Engineer: The target is a bacterial family 4 glycosyl hydrolase, of the alpha-galactosidase/6-phospho-beta-glucosidase group, possibly just one domain. The binder is an antibody Fv, numbered sequentially along each chain.

Target sequence: MNKITFMGAGSTVFVRNVLGDCMCTQSLRDWEFALYDIDPVRLQESFEIISAMNRTKGGHGKVTAYLGVENRKEALRGGPIRNQRHPSGPL

Starting design: VH: EVQLVESGGGLVQPGGSLRLSCAASGFTFDIYEMHWVRKAPGKGLEWVARIDPSDGDTRYADSVKGRFTISADTSKNTAYLQMNSLRAEDTAVYYCSRSNPVTNGALDYWGQGTLVTVSS VL: DIQMTQSPSSLSASVGDRVTITCRASQDVRDYLAWYQEKPGKAPKLLIYSADLLQSGVPSRFSGSRSGTDFTLTISSLQPEDFATYYCQQSRSDPFTFGQGTKVEIK

A model of the two together, with the target as the first chain:
């Protein structure tokens, strides 16, 4: 299964926008959408929101979550990385 | 509020079968793993089985592998434990519980338990 | 299988005491370690997850710590409602084994 990992996924606005686009795109919608953060409360909120969005868009993907510094390597394994902390860029 | 309610426990003879149910409410069922954990009289907690309802992946303790089957029905928000070829050592209170990846697999909610007694 | 060895198996303590329970994993489990409280006739209750994170609604007198494969649950000032049996559990590798339990009794 193809995978994309979002680092800093507890801040959900950027992650929702990018993942919403992925879930509407046929070549990406059946990927694993991995969420990584060190803040358990924010990660839980994102996990539920993104999982609900995946279900609303047809449930084609799999949403996973990784908490804590020791799980960073496993979170990154297997695919492209998106870092939600990046400054507001042009895109 | 999150609720898990077990049912289906009872008295059964060795070699018999029993099916336990775990009715879930108050949360999105298919995004969390469901577990069965048992506590035999005078013993500690023992993990029995888990299922990921999203893809049907299952895992079992060696002590029950081949005899017990965990399953889930996402349309009913219910997990099941089919127990076959029951033995005296399977006598325990059986709990269902929920975990999620955000807690690194910790069992954050538990049902009240249902008693299974395997006796001649 | 990963064995989880708790110590002590039981202890007696007074209200207000600092209580420490330890749990040792036979292999590395990272921070995939949880602590539960069990009282007679009730389901277990999650106290600590990811080795040192406090579950919502659990009093702050409970804390967890880790040194390698050694894990500790601490109750900083024991309260009457804390007399119970405590279990650790690893969730790094199947089967998700529990420790043997530690019974905390009134002195």
């Amino acid at each position: 299964m193809n995978k994309i990992t979002f680092m800093g996924a507890g801040s959900t606005v950027f992650v929702r926008n990018v993942l919403g686009d992925c879930m509407c795109t046929q070549s990406l919608r059946d990927w694993e959408f991995a969420l990584y953060d060190i803040d358990p409360v924010r990660l839980q909120e994102s996990f539920e929101i993104i999982s609900a969005m995946n279900r609303t868009k047809g449930g084609h993907g799999k949403v996973t979550a990784y908490l804590g510094v020791e799980n960073r390597k496993e979170a990154l394994r297997g695919g492209p990385i998106r870092n939600q902390r990046h400054p507001s860029g042009p895109l | 509020e999150v609720q898990l309610v077990e049912s289906g426990g009872g008295l059964v003879q060795p070699g018999g079968s029993l099916r336990l149910s775990c009715a879930a409410s108050g949360f999105t069922f298919d995004i969390y793993e469901m577990h069965w954990v048992r506590k035999a009289p005078g013993k500690g907690l023992e993990w029995v089985a888990r299922i990921d309802p999203s893809d049907g992946d299952t895992r079992y303790a060696d002590s029950v592998k081949g005899r017990f089957t965990i399953s889930a029905d996402t349309s009913k928000n219910t997990a099941y434990l089919q127990m076959n070829s029951l033995r005296a050592e399977d006598t325990a209170v059986y709990y269902c519980s929920r975990s999620n990846p955000v807690t690194n697999g910790a069992l954050d909610y538990w049902g009240q338990g249902t008693l299974v007694t395997v006796s001649s | 299988d990963i064995q989880m060895t708790q110590s002590p198996s039981s202890l007696s303590a007074s209200v207000g005491d600092r209580v420490t329970i330890t749990c040792r994993a036979s292999q590395d489990v990272r921070d995939y370690l949880a602590w539960y409280q069990e009282k007679p006739g009730k389901a277990p209750k999650l106290l600590i997850y990811s080795a040192d994170l406090l579950q919502s609604g659990v009093p702050s007198r409970f804390s967890g710590s880790r040194s390698g494969t050694d894990f500790t649950l601490t109750i900083s000032s024991l309260q009457p409602e804390d007399f119970a049996t405590y279990y650790c559990q690893q969730s790094r590798s199947d089967p998700f084994t529990f420790g043997q339990g530690t019974k905390v009794e009134i002195k």

How does it sit?

Analyst: All the structures and binding effects here are computed, not measured. VH lies along a helical stretch of the target. In CDR-H1, D30 forms a salt bridge with target R55, I31 rests against F47 and S51, and Y32 hydrogen-bonds to Q44 and E48 while touching F47. In CDR-H2, D52 and D55 pair with K62 on a target strand. In CDR-H3, N100 hydrogen-bonds to Q44, P101 lies against F47 and A65, V102 nestles among P40, L43, Q44 and F47, and N104 hydrogen-bonds to N71.

VL meets the target loop carrying E70 and N71 through R30, D31 and Y32 of CDR-L1. In its framework, R66 pairs with target E70, and Y49 touches P40.

Engineer: What does VH I31F do?

Analyst: It is predicted to impair binding. Isoleucine fits against target F47 and S51, whereas the phenylalanine variant has no reliable pose. The larger ring may be hard to accommodate in this otherwise unchanged design.

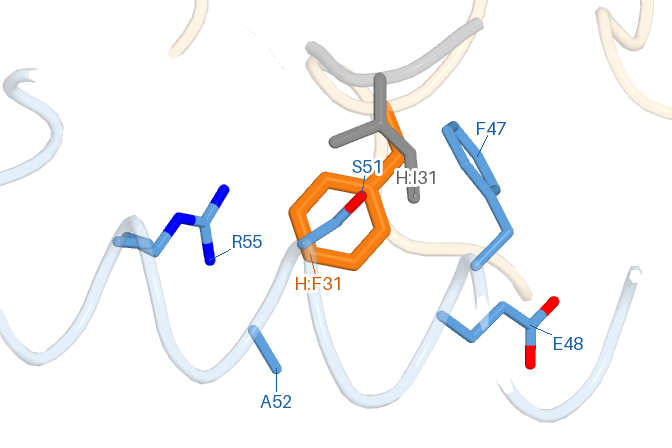
VH I31F near target F47, S51 and R55, with the old side chain gray, the new one orange and target residues blue. These views use one predicted model apiece and draw its polar contacts as dashes; the discussion ignores those that don't recur across predictions.

Engineer: And VH T28V/I31L/Y32M/V102I?

Analyst: That variant ranks lower than the start, and its placement is uncertain. Methionine cannot reproduce the hydrogen bonds from VH Y32 to target Q44 and E48, and two packing residues, VH I31 and V102, change shape. T28 only grazes target R55. No single mutation can be blamed.

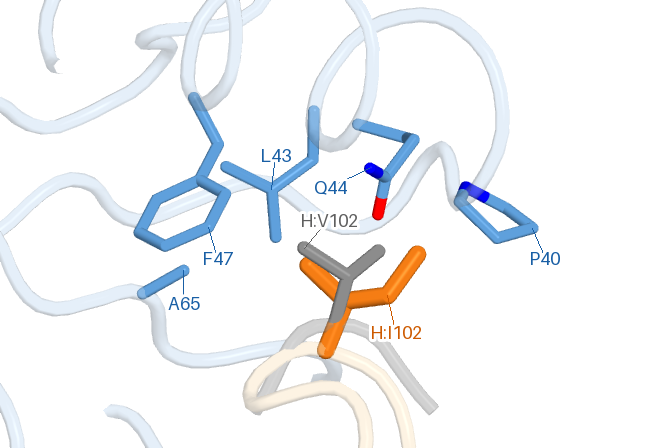
VH V102I with target P40, L43, Q44, F47 and A65.

Engineer: How about VH D30E with VL D31N?

Analyst: The pair is about level by the score, so the start stays. VH E30 keeps the salt bridge to target R55 and adds packing against it. VL N31 keeps the backbone hydrogen bond with target E70 and packs there without aspartate's like charge. VL Y49 loses its contact with target P40, which may offset those gains.

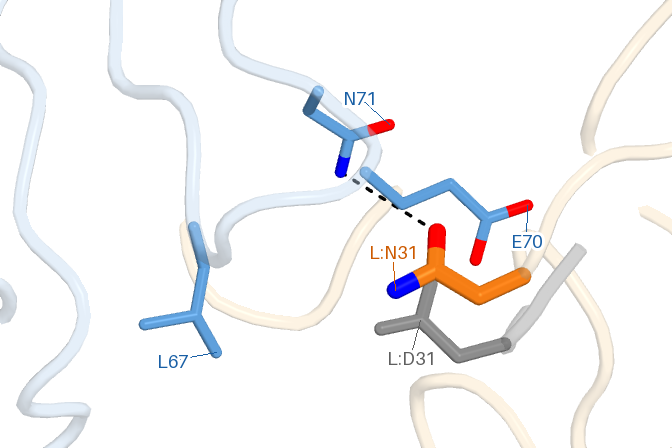
VL D31N with target L67, E70 and N71.

Engineer: What happens with VH D30N/Y32W?

Analyst: It is expected to hurt, and no dependable pose emerges. Asparagine lacks the charge that pairs with target R55, while tryptophan is bulkier and lacks the hydroxyl tyrosine offers near Q44 and E48. Either could matter.

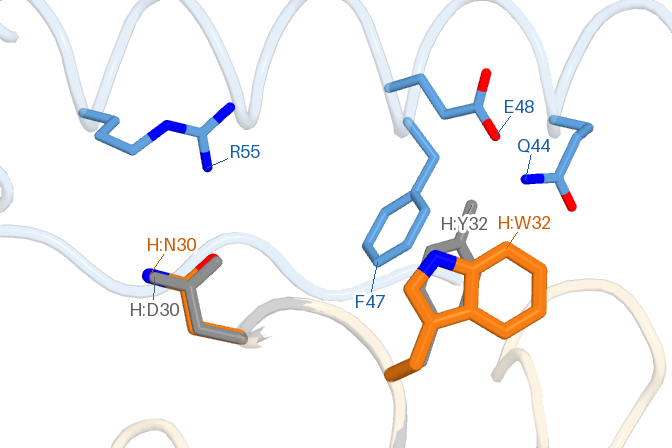
VH Y32W and D30N, laid onto the earlier design's pose, with target Q44, F47, E48 and R55.

Engineer: VH I31L together with VL D31I?

Analyst: This is inferior by the score. Leucine branches differently from the isoleucine lying against target F47 and S51, and VL position 31 turns hydrophobic beside charged E70. Both are plausible costs, but the new contacts cannot be determined.

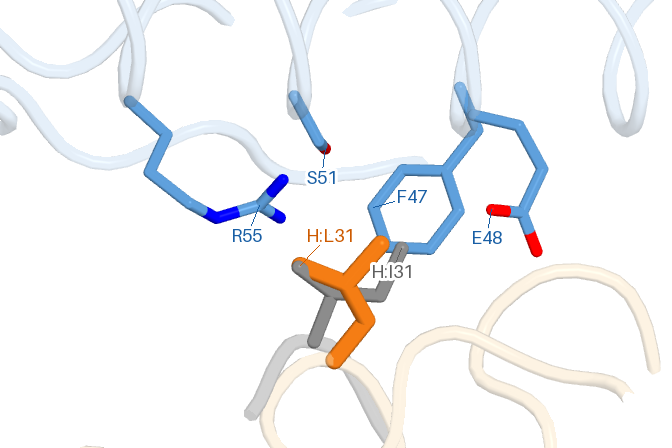
VH I31L with target F47, E48, S51 and R55.

Engineer: How does VH D30E/N104S fare?

Analyst: It ranks lower, with no trustworthy placement. Glutamate has already shown that it can pair with target R55, so suspicion falls on serine, which may be too short for the hydrogen bond VH N104 makes to target N71. That mutation is not isolated, though.

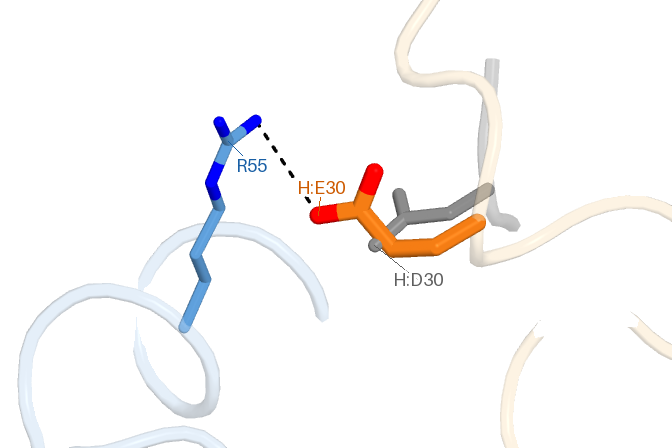
VH D30E beside target R55.

Engineer: And VH Y32R/D55S?

Analyst: These mutations are predicted to impair binding. Arginine could in principle pair with target E48, but it gives up the ring against F47, and serine cannot form a salt bridge with K62. The model finds no convincing arrangement.

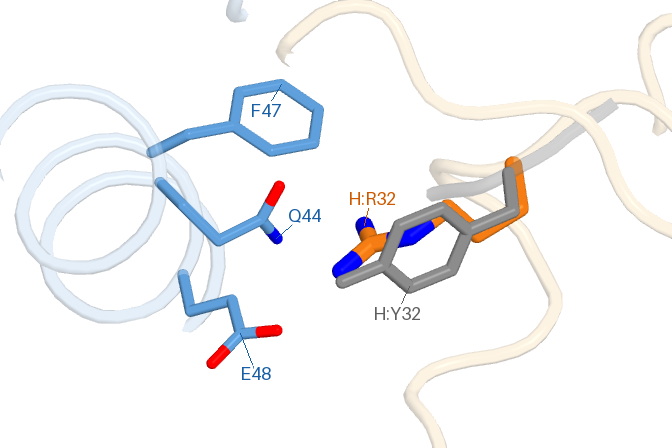
VH Y32R, laid onto the earlier design's pose, with target Q44, F47 and E48.

Engineer: What about VH I31F/T103L with VL D31N/P95S?

Analyst: This variant is superior by the score and becomes the best design so far, carrying all four mutations forward. VH F31 lies against target S51 and A52, where isoleucine touched F47 and S51. VL N31 packs against target E70 and hydrogen-bonds to N71, with the like charge gone. VH L103 and VL S95 make no lasting target contact, and both the VH D55 bridge to target K62 and the VL Y49 contact with P40 drop out.

Since I31F alone ranks lower, and D31N with VH D30E is level, the benefit seems to depend on the combination. The two mutations without contacts might alter loop shape.

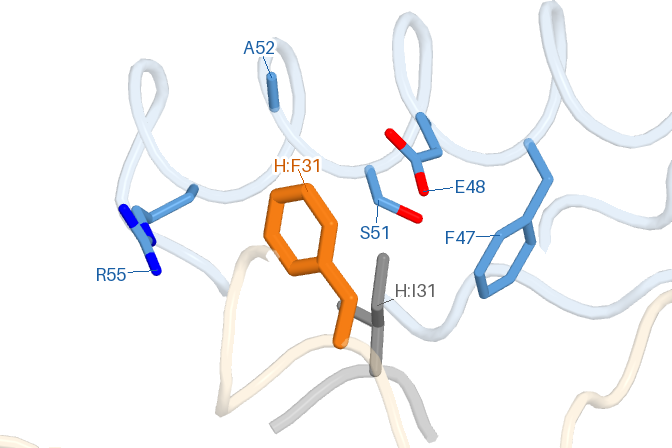
VH I31F with target F47, E48, S51, A52 and R55.

Engineer: On that design, what does VH V102I do alone?

Analyst: It is expected to hurt badly. Valine sits against target L43, Q44 and F47, and with just one more methylene the pose becomes unreliable. I infer a snug hydrophobic site with little room to spare.

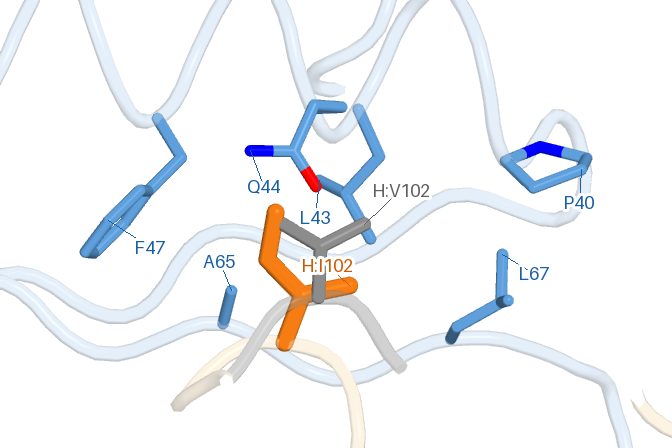
VH V102I with target P40, L43, Q44, F47, A65 and L67.

Engineer: Take VH F31Y/P101E with VL R30T/N31K.

Analyst: That ranks far lower, with no credible pose. VH P101 lies against target F47, a poor neighbour for a charged glutamate, and VH position 31 gains a hydroxyl near S51 and A52. VL R30 and N31 both hydrogen-bond to target N71, and their replacements differ greatly in length. The individual effects cannot be separated.

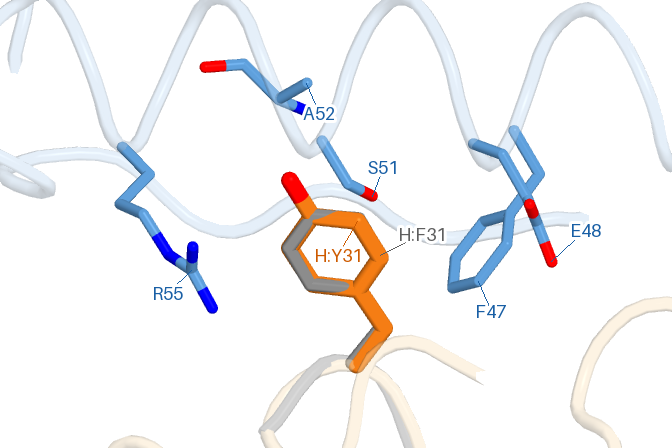
VH F31Y, laid onto the earlier design's pose, with target F47, E48, S51, A52 and R55.

Engineer: And VH F31L/D52Y?

Analyst: It is far inferior by the score, and the binding geometry is unresolved. Leucine removes the ring lying against target S51 and A52. VH D52 only brushes target K62 in the best design so far, but tyrosine there removes a complementary charge and may crowd the site.

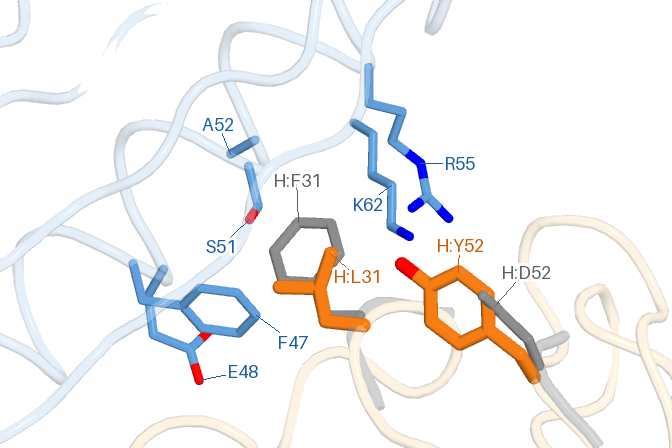
VH F31L and D52Y with target F47, S51, A52, R55 and K62.

Engineer: What comes of VH D30W with VL R30Y?

Analyst: The pair is predicted to impair binding. Aromatics replace two charged residues: VH D30, which pairs with target R55, and VL R30, which hydrogen-bonds to N71 and the E70 backbone while touching E74. No firm pose results, perhaps because the rings cannot replace those polar links.

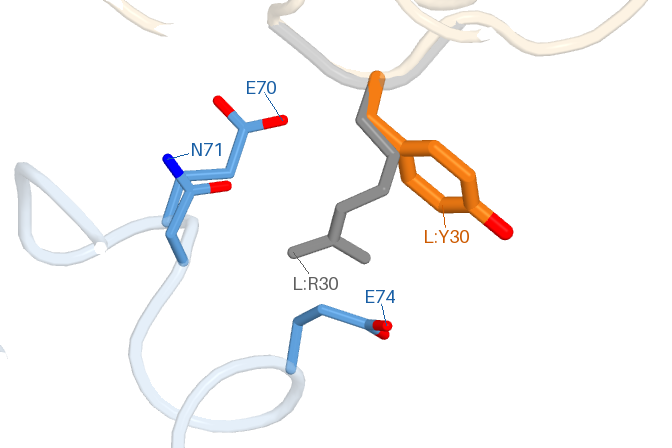
VL R30Y, laid onto the earlier design's pose, with target E70, N71 and E74.

Engineer: How about VH D30E/N104T?

Analyst: This is expected to help, and both mutations join the best design so far. VH E30 retains the salt bridge to target R55, and neighbouring F31 now packs against that arginine too. VH N104 only skims target L67 and N71 by this stage, and threonine skims N71, so little is given up. The added packing may explain the gain, but D30E also occurs in level and lower-ranked variants and cannot take sole credit.

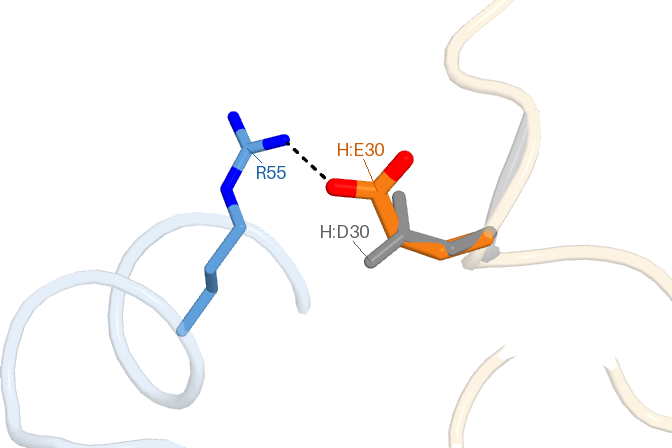
VH D30E with target R55.

Engineer: What about VH N100G/V102I/T104G with VL S50D?

Analyst: It ranks much lower and cannot be placed with confidence. It includes V102I, already costly alone, and removes the side chain of VH N100, which hydrogen-bonds to target Q44. Two new glycines may also loosen CDR-H3, while VL D50 would bring a charge near hydrophobic target L67.

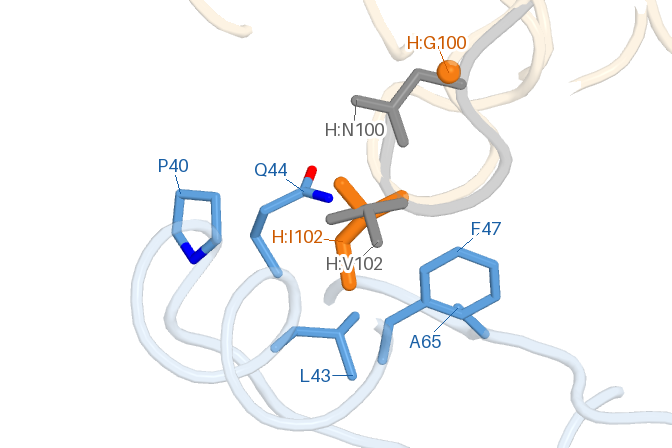
VH V102I and N100G, laid onto the earlier design's pose, with target P40, L43, Q44, F47 and A65.

Engineer: And VH G105N by itself?

Analyst: It is predicted to improve binding and is carried forward. Neither glycine nor asparagine holds a contact with the target. Elsewhere, VH V102 regains packing against target P40, while VL R30 loses a salt bridge to E74. The effect looks indirect; replacing a flexible glycine may steady CDR-H3.

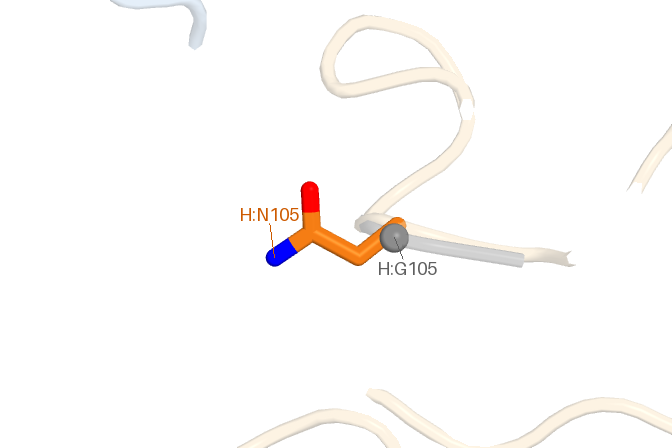
Close-up of VH G105N, with no target residue near enough to be drawn.

Engineer: What does VL Y49F/D52T do?

Analyst: The variant ranks higher and is now the best design so far. Framework Y49 hardly reaches target P40 and L67, whereas phenylalanine packs against both, plausibly because a ring without a hydroxyl suits that nonpolar surface. VL position 52, in CDR-L2, has no stable contact before or after, though it may contribute. VL N31 trades its backbone hydrogen bond with target E70 for one to the L67 backbone, and VH Y32 loses some packing against E48.

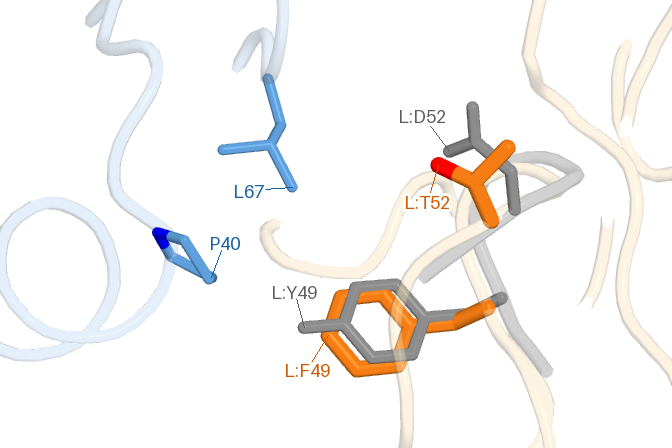
VL Y49F and D52T with target P40 and L67.

Engineer: And VH E30K/D55N?

Analyst: That is expected to hurt. VH E30 packs against target R55 and forms a salt bridge with it, but lysine makes no persistent contact. VH position 55 loses only a marginal touch with target K62. The charge reversal beside R55 is therefore the likelier cause.

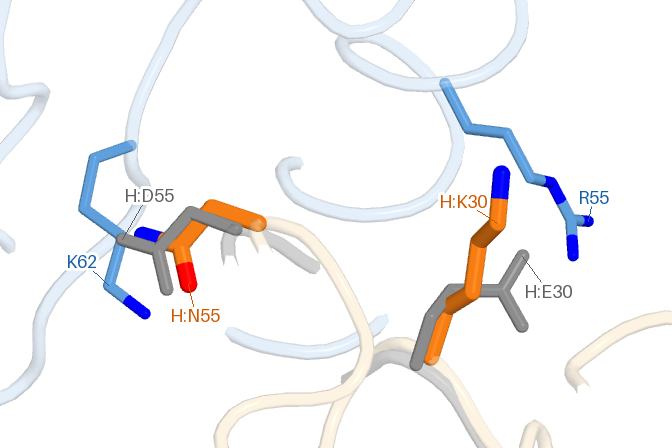
VH E30K and D55N with target R55 and K62.

Engineer: What about VH T28S/L103F with VL R30K/Y32F?

Analyst: It is predicted to impair binding severely, and the pose is left in doubt. VH T28 and L103 are peripheral, grazing target R55 and P40 respectively. VL R30 lies against target E70 and E74 and hydrogen-bonds to N71, which VL Y32 also touches. Lysine keeps the charge but lacks arginine's broad hydrogen-bonding group, and phenylalanine drops a hydroxyl beside a polar loop. Any of the four could contribute.

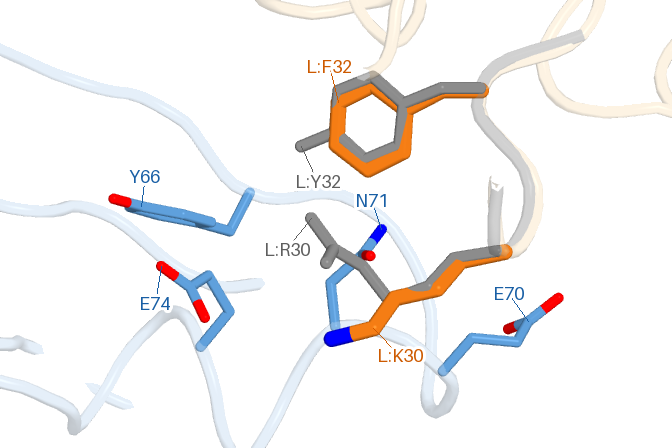
VL R30K and Y32F, laid onto the earlier design's pose, with target Y66, E70, N71 and E74.

Engineer: Which design is best overall?

Analyst: The one carrying VH D30E/I31F/T103L/N104T/G105N and VL D31N/Y49F/D52T/P95S. It ranks far higher than the start, and its predicted interface is confident.

Final design: VH: EVQLVESGGGLVQPGGSLRLSCAASGFTFEFYEMHWVRKAPGKGLEWVARIDPSDGDTRYADSVKGRFTISADTSKNTAYLQMNSLRAEDTAVYYCSRSNPVLTNALDYWGQGTLVTVSS VL: DIQMTQSPSSLSASVGDRVTITCRASQDVRNYLAWYQEKPGKAPKLLIFSATLLQSGVPSRFSGSRSGTDFTLTISSLQPEDFATYYCQQSRSDSFTFGQGTKVEIK

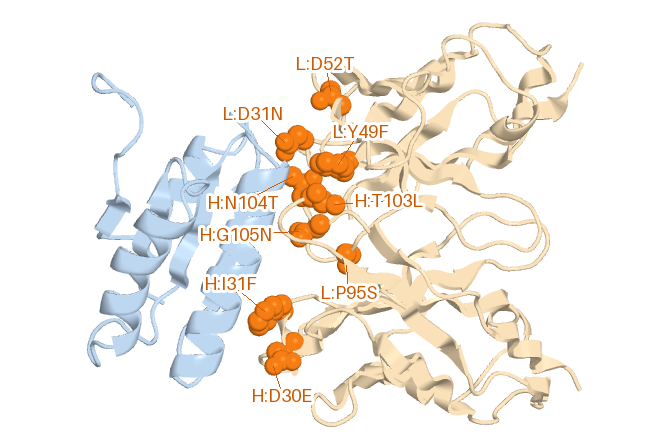
The whole final complex, with the target pale blue, the binder pale orange and side chains that differ from the start as orange spheres.

Engineer: So what does this target want from a binder?

Analyst: The predictions favor a closely fitted hydrophobic centre flanked by matched polar groups. The clearest preference is valine at VH 102, against target P40, L43, Q44 and F47, where even isoleucine is too costly. Around it, VH P101 covers target F47, VH N100 hydrogen-bonds to Q44, and VH Y32 to Q44 and E48. Acids at VH 30 and 52 meet target R55 and K62. Phenylalanine at VH 31 covers target S51, A52 and R55, though it is favored only alongside other mutations.

On VL, they favor arginine at 30, neutral asparagine at 31 and tyrosine at 32 for the target's E70 and N71 loop, with phenylalanine at 49 against P40 and L67. Asparagine at VH 105 is expected to help without touching the target.

The predictions argue against extra bulk at VH 102, a positive charge facing target R55, and replacing the polar residues at VH 32, VH 100 or VL 30. Apart from VH 102, those cautions rest on combined mutations and are less certain.